# Shaping a minibinder against a MepB family protein

Let's begin with the surface our binder covers. On this MepB family protein from Erwiniaceae, strands and nearby loops form a hydrophobic patch. Lysines and arginines border much of it, with an acidic loop to one side and a helix to another.

The target sequence, which may be a single domain of the protein: MSDTVTHPLTWQTDPALGLLPVQLCECIENLLLPAGLVVTHAPQREAESADYGACRLSVNHQTVVFRVARTTPTKVGQFVTLWQRPVAGDEIAPLDSEQGIAAVMVAVFDEENRGIFQFDGDILVKQGVFSRQGVGGKRALRVYAPWVTPLSRQALKTQQWQSRYFYPLHSEYPAGGDVWQGLNRENRGS

Our starting design, a helical minibinder of 66 residues: MNRYQREQLRAELSAIREDPGRYSPLEIIEVLEETDTPEARSLISKLSRGELDKEEIKKEIEEILQ

In silico complex, binder last:
């Protein structure tokens, strides 16, 4: 058996949450597998943030969090929740740098384009998205695909750093870099 | 934070105050996370626990804007 077992028939449908997001399946089939990456733990849908396609999986034995962004009427770009609840019944908190999350994937789209951001843990710490030992961090993220025209200087700066992590699924906008720069040969010894 | 960033943040908070029901709690938290004040951190905590209605949100934001 190869490490590339990613067929939908081998992945369970969650009885309460239903099928895996089609955007995740597209990402696996059209981006991860062609890049030589393998799903080493089947995706599991998550109830919290289910409206944002929340899933957790392992790629080359590293934990990956998946989300589908949503367009909101309030601002340009797309919005995604990225929080946890460390204590049941307590307040939500940012994801933390010490949780062993190697990457966060965020699917983005408009009427003609589909793509995905593949943020590694280091950039998420650097940009203040992940907390550090419970300090700082953000509970949600605004993402600006390359086809978006941000209206403010701050949004333009955010788009600029995010663009390095963009990868097309169906789009004329080019990839920002190599797939999984933070996940490359991380299987050695683990 | 420069003057443009501060003016933009105040405009966003004012928009939320005028119609809090247009925004999800996480959208409000998103804006508040750009503000580094004790009042903003307190409001984030309350929103993160689901404790506030729209009138309470409006009042808390008015206090931040003063």
């Amino acid at each position: 058996m190869s490490d590339t077992v990613t067929h939908p028939l081998t992945w369970q449908t969650d009885p309460a949450l239903g099928l895996l997001p089609v955007q995740l399946c597209e990402c696996i089939e059209n981006l991860l597998l062609p890049a030589g990456l393998v799903v080493t733990h089947a995706p599991q849908r998550e109830a919290e943030s289910a409206d944002y396609g929340a899933c957790r999986l392992s790629v080359n034995h590293q934990t990956v969090v998946f989300r589908v962004a949503r367009t909101t009427p309030t601002k340009v770009g797309q919005f995604v929740t990225l929080w946890q609840r460390p204590v049941a019944g307590d307040e939500i908190a940012p994801l933390d740098s010490e949780q062993g999350i190697a990457a966060v994937m965020v699917a983005v789209f408009d009427e003609e384009n589909r793509g995905i951001f593949q943020f590694d843990g280091d950039i998420l710490v650097k940009q203040g998205v992940f907390s550090r030992q419970g300090v700082g961090g953000k509970r949600a993220l605004r993402v600006y695909a390359p086809w978006v025209t941000p209206l403010s200087r701050q949004a333009l700066k955010t788009q600029q750093w995010q663009s390095r992590y963009f990868y097309p699924l169906h789009s004329e906008y080019p990839a920002g870099g190599d797939v999984w720069q933070g996940l490359n040969r991380e299987n050695r010894g683990s | 934070m420069n003057r443009y960033q501060r003016e933009q943040l105040r405009a966003e908070l004012s928009a939320i105050r005028e119609d809090p029901g247009r925004y999800s709690p996480l959208e409000i938290i998103e804006v508040l996370e750009e503000t580094d004040t004790p009042e903003a951190r307190s409001l984030i905590s309350k929103l993160s626990r689901g404790e506030l209605d729209k009138e309470e949100i409006k009042k808390e934001i008015e206090e931040i804007l003063q």

Every structure and every rise or fall in binding here is computed, with no measurement to confirm it. Each trial makes substitutions in the best design so far, the incumbent, and is compared with it.

## Trial 1: Q5H and E12Q

We start in the binder's first helix with Q5H and E12Q, and computed binding goes down. In the incumbent, Q5 only grazes the target's Q154, while E12 forms a salt bridge with the target's K75. Glutamine keeps roughly the shape of glutamate without its charge, so losing that bridge is a plausible cause. But the variant has no reliable pose, and we cannot separate the substitutions. We keep neither.

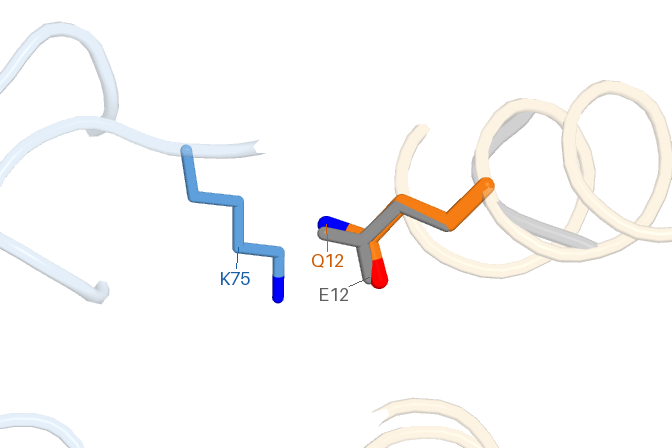
E12Q laid onto the incumbent's pose near target K75, with the old side chain in gray, the new one in orange and the target in blue. Throughout, dashed lines are the polar contacts of just the one model drawn; the description keeps to bonds found in a majority of the models.

## Trial 2: S48E

S48E, in the third helix, is predicted to be damaging. The serine sits against the target's E91 and hydrogen-bonds to its R139, while the backbone pairs with that of target I92. Where the variant would settle is uncertain, but a longer, negative side chain could crowd this close approach and repel E91. Serine stays.

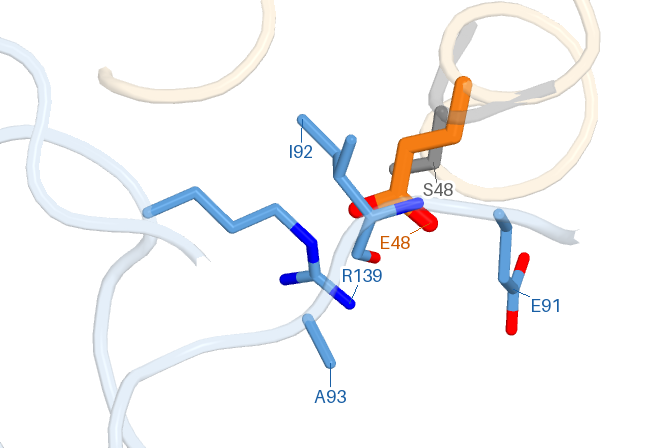
S48E laid onto the incumbent's pose, with target E91, I92, A93 and R139.

## Trial 3: E33Q and E34L

With E33Q and E34L in the second helix, the design is less likely to bind, by the model. The binder's E33 rests against target K138 and holds target R139 through a salt bridge and a hydrogen bond to its backbone. Its neighbour E34 bridges to K138 and hydrogen-bonds to target Q154.

The variant cannot be placed with confidence. Stripping negative charge from opposite a basic loop probably hurts, though we cannot apportion the blame. The starting design remains the incumbent.

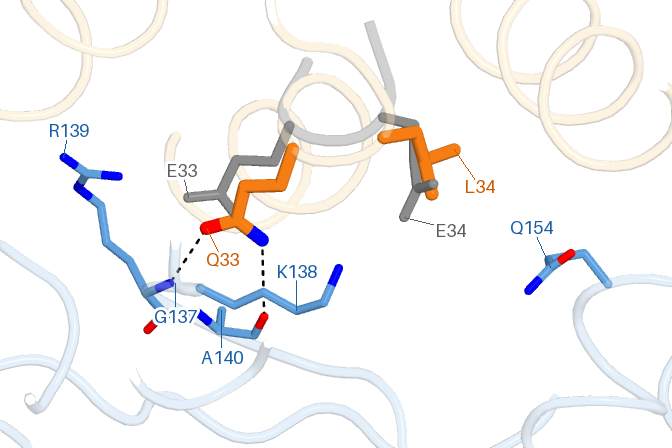
E33Q and E34L, with target G137, K138, R139, A140 and Q154.

## Trial 4: E30W

E30W, midway along the second helix, is predicted to be tolerated, leaving binding about the same. Glutamate lies against the target's F79 and R142 and forms a salt bridge with the arginine. Tryptophan touches both and also reaches target K75 and A140. Meanwhile the binder's E27 takes over the bridge to R142, and its R49 loses a bridge to target E91. The gains and losses seem to cancel, and the incumbent stands.

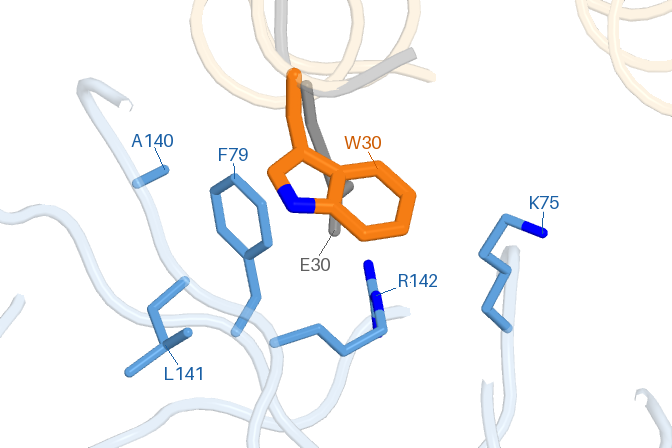
E30W among target K75, F79, A140, L141 and R142.

## Trial 5: Q8E

Back in the first helix, Q8E is predicted to boost binding. The glutamine has no lasting contact with the target, whereas glutamate hydrogen-bonds to the backbone of target R153 and Q154. A carboxylate is a good partner for backbone NH groups, so this may give the helix an extra anchor.

Notice that the second helix adjusts too. Binder E30 leaves target R142 to bridge with K75 and touch A140, while binder E27 picks up a salt bridge to R142. We carry Q8E forward.

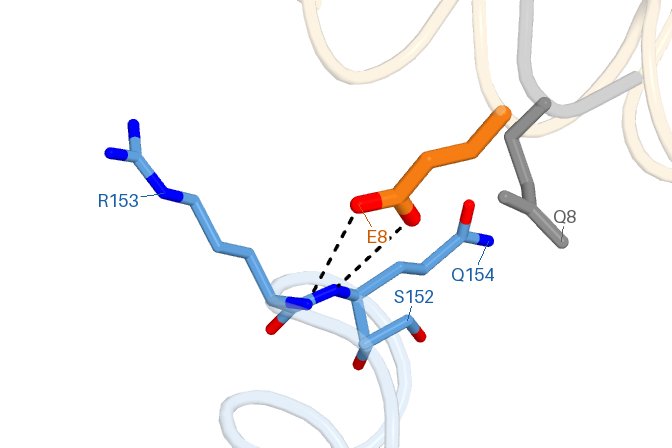
Q8E beside target S152, R153 and Q154.

## Trial 6: E8S and L26N

Pair E8S with L26N, and computed binding goes down sharply. E8 supplies the backbone hydrogen bonds we just saw. L26, on the binder's second helix, nestles among the target's F79, T81, W83 and I92, a largely nonpolar site that would offer asparagine's amide little in return for shedding water. That mismatch is a likely cause, but shortening E8 may contribute, and there is no dependable pose to consult. Both substitutions are discarded.

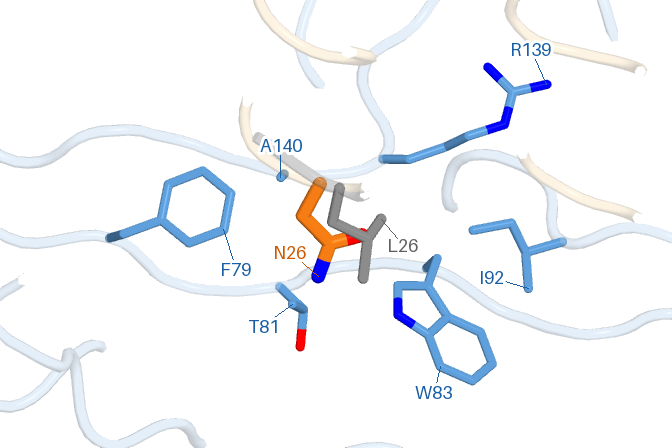
L26N laid onto the incumbent's pose, with target F79, T81, W83, I92, R139 and A140.

## Trial 7: E30L

The E30L variant is expected to be a stronger binder. The glutamate bridges to target K75 and touches F79 and A140; leucine gives up the bridge and lies against the target's K138, A140 and L141. A compact hydrophobic side chain apparently suits this stretch of strand better than a charge does. Since tryptophan brings no predicted gain here, shape probably matters as well. L30 joins E8 in the incumbent.

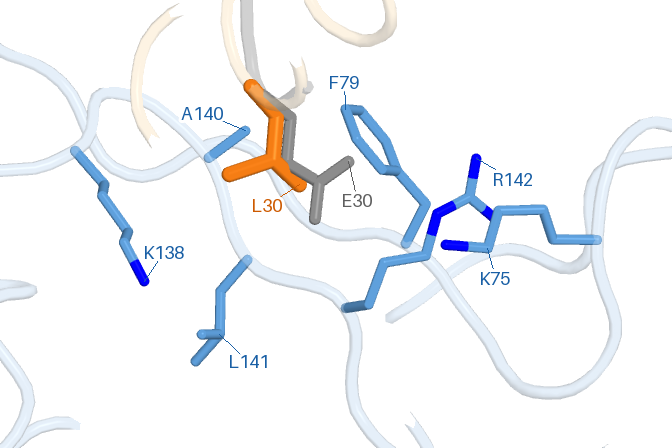
E30L with target K75, F79, K138, A140, L141 and R142.

## Trial 8: E34K

E34K reverses a charge on the second helix and is predicted to be severely damaging. In this incumbent, E34 merely brushes the target's K138, so direct contacts do not explain the size of the drop, and the variant's placement is unresolved. Charges act at a distance, however, and lysine may be repelled by the target's basic loop. We retain E34.

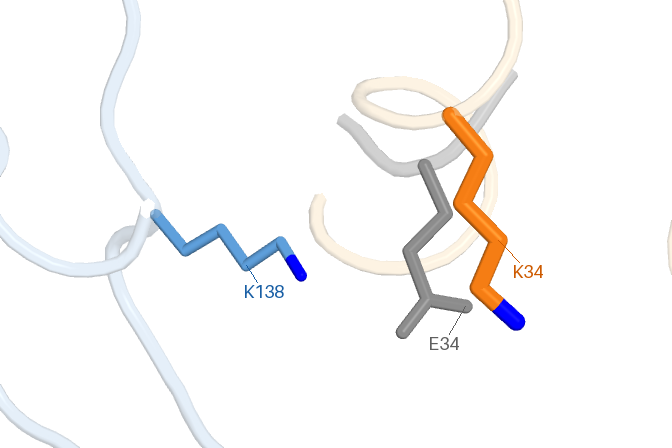
E34K laid onto the incumbent's pose near target K138.

## Trial 9: L30Y

Next is L30Y, which is predicted to diminish binding. Tyrosine preserves leucine's contacts with target A140 and L141, loses K138, and reaches F79 and R142. Taken with the tryptophan result, this suggests that the site can accommodate an aromatic ring but fits a smaller, branched side chain better. Leucine holds its place.

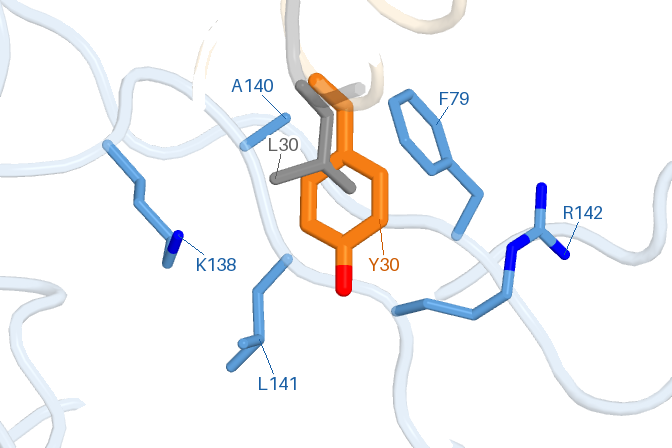
L30Y with target F79, K138, A140, L141 and R142.

## Trial 10: E33L

E33L makes the design far less likely to bind, by the model. The glutamate lies along the target's K138 and R139, engaging both the charge and the backbone of the arginine. Leucine might still lean on the nonpolar stems of those residues, but its side chain can form neither a salt bridge nor a hydrogen bond. No convincing pose emerges, so we can only infer that these polar interactions matter. E33 stays.

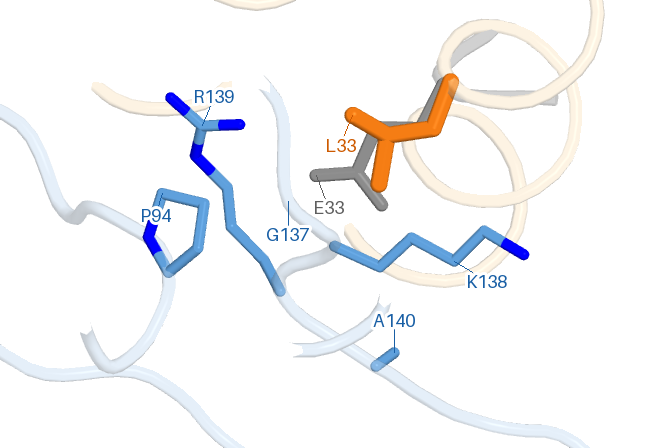
E33L laid onto the incumbent's pose, with target P94, G137, K138, R139 and A140.

## Trial 11: E33N

At the same position, E33N is expected to give a much weaker binder. Asparagine can form hydrogen bonds, but it is neutral and shorter than glutamate, so it cannot make the salt bridge to target R139 and may not reach its backbone. Again the model cannot settle on an arrangement. Polarity alone seems insufficient, and the incumbent is unchanged.

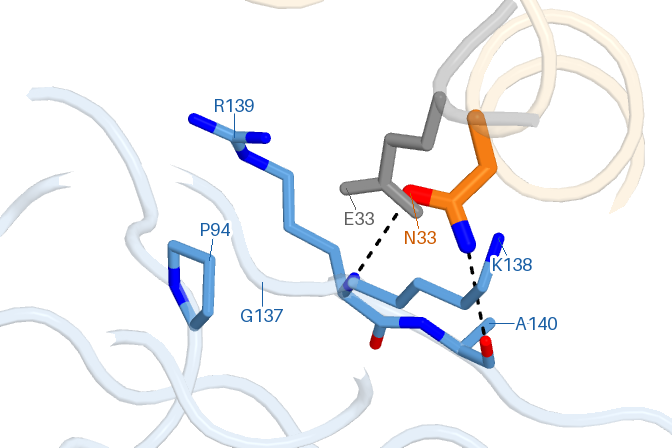
E33N with target P94, G137, K138, R139 and A140.

## Trial 12: Y4E and Q5Y

Y4E and Q5Y, early in the first helix, are together predicted to be advantageous. At position 4, a tyrosine resting on target R153 becomes a glutamate that forms a salt bridge with it. At position 5, tyrosine maintains the contact with target Q154 and offers a broader face.

Elsewhere, binder E8 loses its hydrogen bonds to the backbone of R153 and Q154, while binder S48 recovers the backbone pairing with target I92 seen at the start. The gain could come from charge pairing, the ring or both. We carry the pair forward.

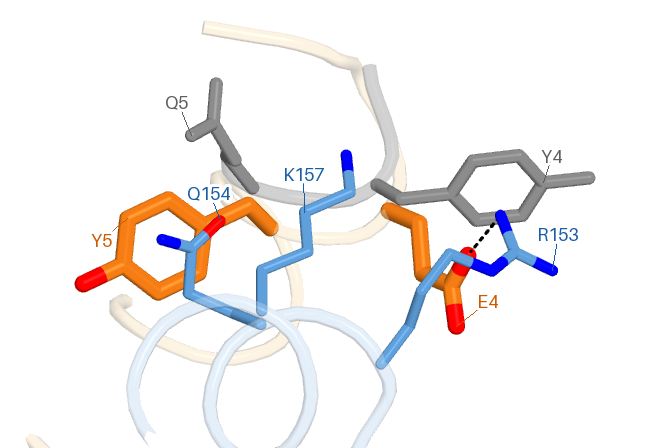
Y4E and Q5Y beside target R153, Q154 and K157.

## Trial 13: Y5E and E27D

With Y5E and E27D, computed binding falls steeply. The first removes the ring lying against target Q154. The second shortens a glutamate on the second helix that hydrogen-bonds to target T74, touches F79 and bridges to R142. Aspartate keeps the charge but may lack the reach to serve those partners. With simultaneous changes and no trustworthy pose, that remains a hypothesis. Neither is adopted.

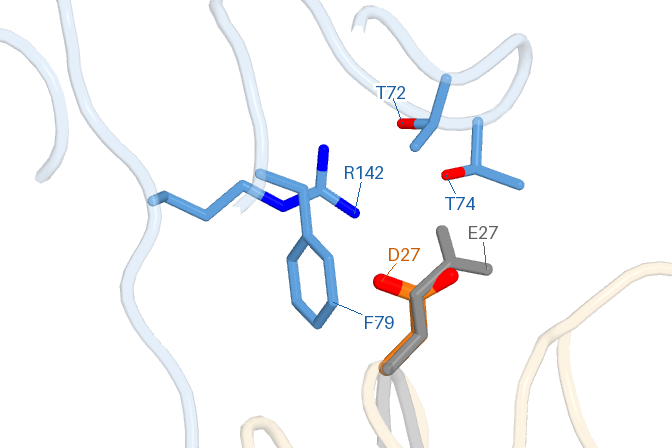
E27D laid onto the incumbent's pose, with target T72, T74, F79 and R142.

## Trial 14: L30E

L30E restores the starting residue and is predicted to diminish binding. Leucine now contacts the target's F79, K138, A140 and L141. Of these, glutamate keeps only F79. It does bridge to target R142, but the binder's E27 loses its own bridge there. The acids appear to compete for the arginine, so packing is surrendered for little return. We stay with L30.

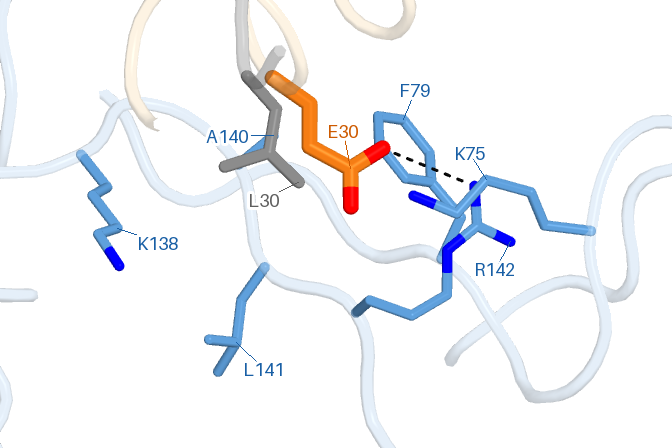
L30E with target K75, F79, K138, A140, L141 and R142.

## Trial 15: I29A and S45G

I29A and S45G trim side chains on the second and third helices, and the result is expected to be a far weaker binder. I29 leans on target R139, and S45 hydrogen-bonds to target E91. Alanine offers less packing surface, while glycine removes the hydroxyl and tends to loosen a helix. Either could be responsible, and the variant's pose is too uncertain to help. Both are left behind.

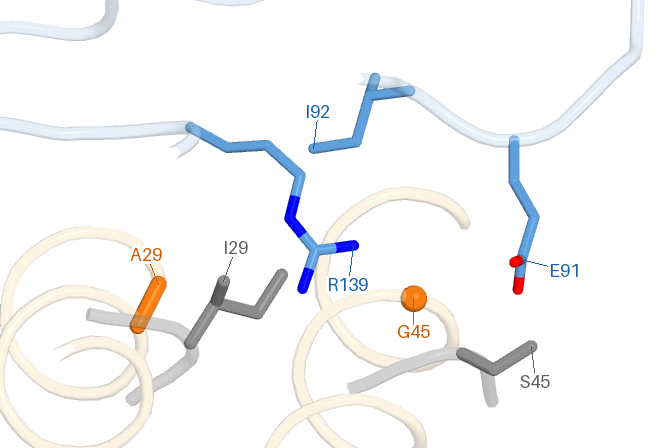
I29A and S45G with target E91, I92 and R139.

## What this target wants from a binder

The best design is the incumbent from trial 12, carrying Y4E, Q5Y, Q8E and E30L. Its computed binding is far above that of the start, and its interface is modelled with confidence.

Its sequence: MNREYREELRAELSAIREDPGRYSPLEIILVLEETDTPEARSLISKLSRGELDKEEIKKEIEEILQ

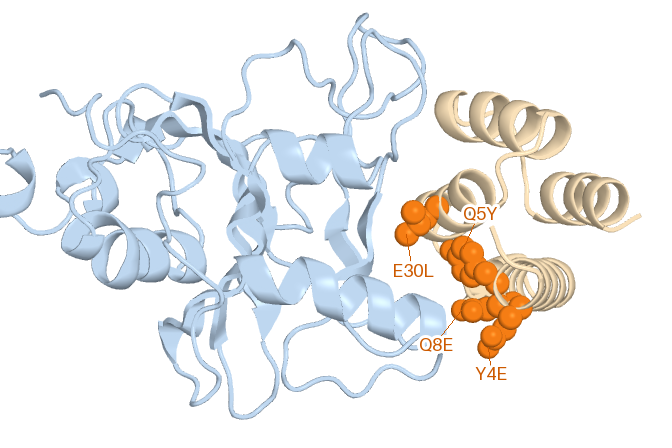
The final complex, with the target in pale blue, the binder in pale orange and the side chains that differ from the start as orange spheres.

The predictions favor a second helix with a hydrophobic centre. Binder L26 sits among target F79, T81, W83 and I92, binder I29 lies against R139, and binder L30 covers the strand at A140 and L141. At position 30, leucine is preferred to both glutamate and tyrosine.

Around that centre, they favor glutamates facing the target's basic residues. The binder's E4, E12, E27, E33 and E34 pair with the target's R153, K75, R142, R139 and K138, respectively. The evidence is cleanest for E33 and E34, each changed on its own. Along the first helix, binder E8 now hydrogen-bonds to target S152, and binder Y5 rests on target Q154. Facing the target's loop at E91 and I92, the favored design keeps small, hydrogen-bonding serines at 45 and 48, with R49 supplying a positive charge.

For predicted binding, avoid replacing the acid at 33, putting a positive charge at 34, or placing a long acidic side chain at 48. Paired substitutions also argue, less directly, against neutralizing 12, making 26 polar, or shortening 27, 29 or 45.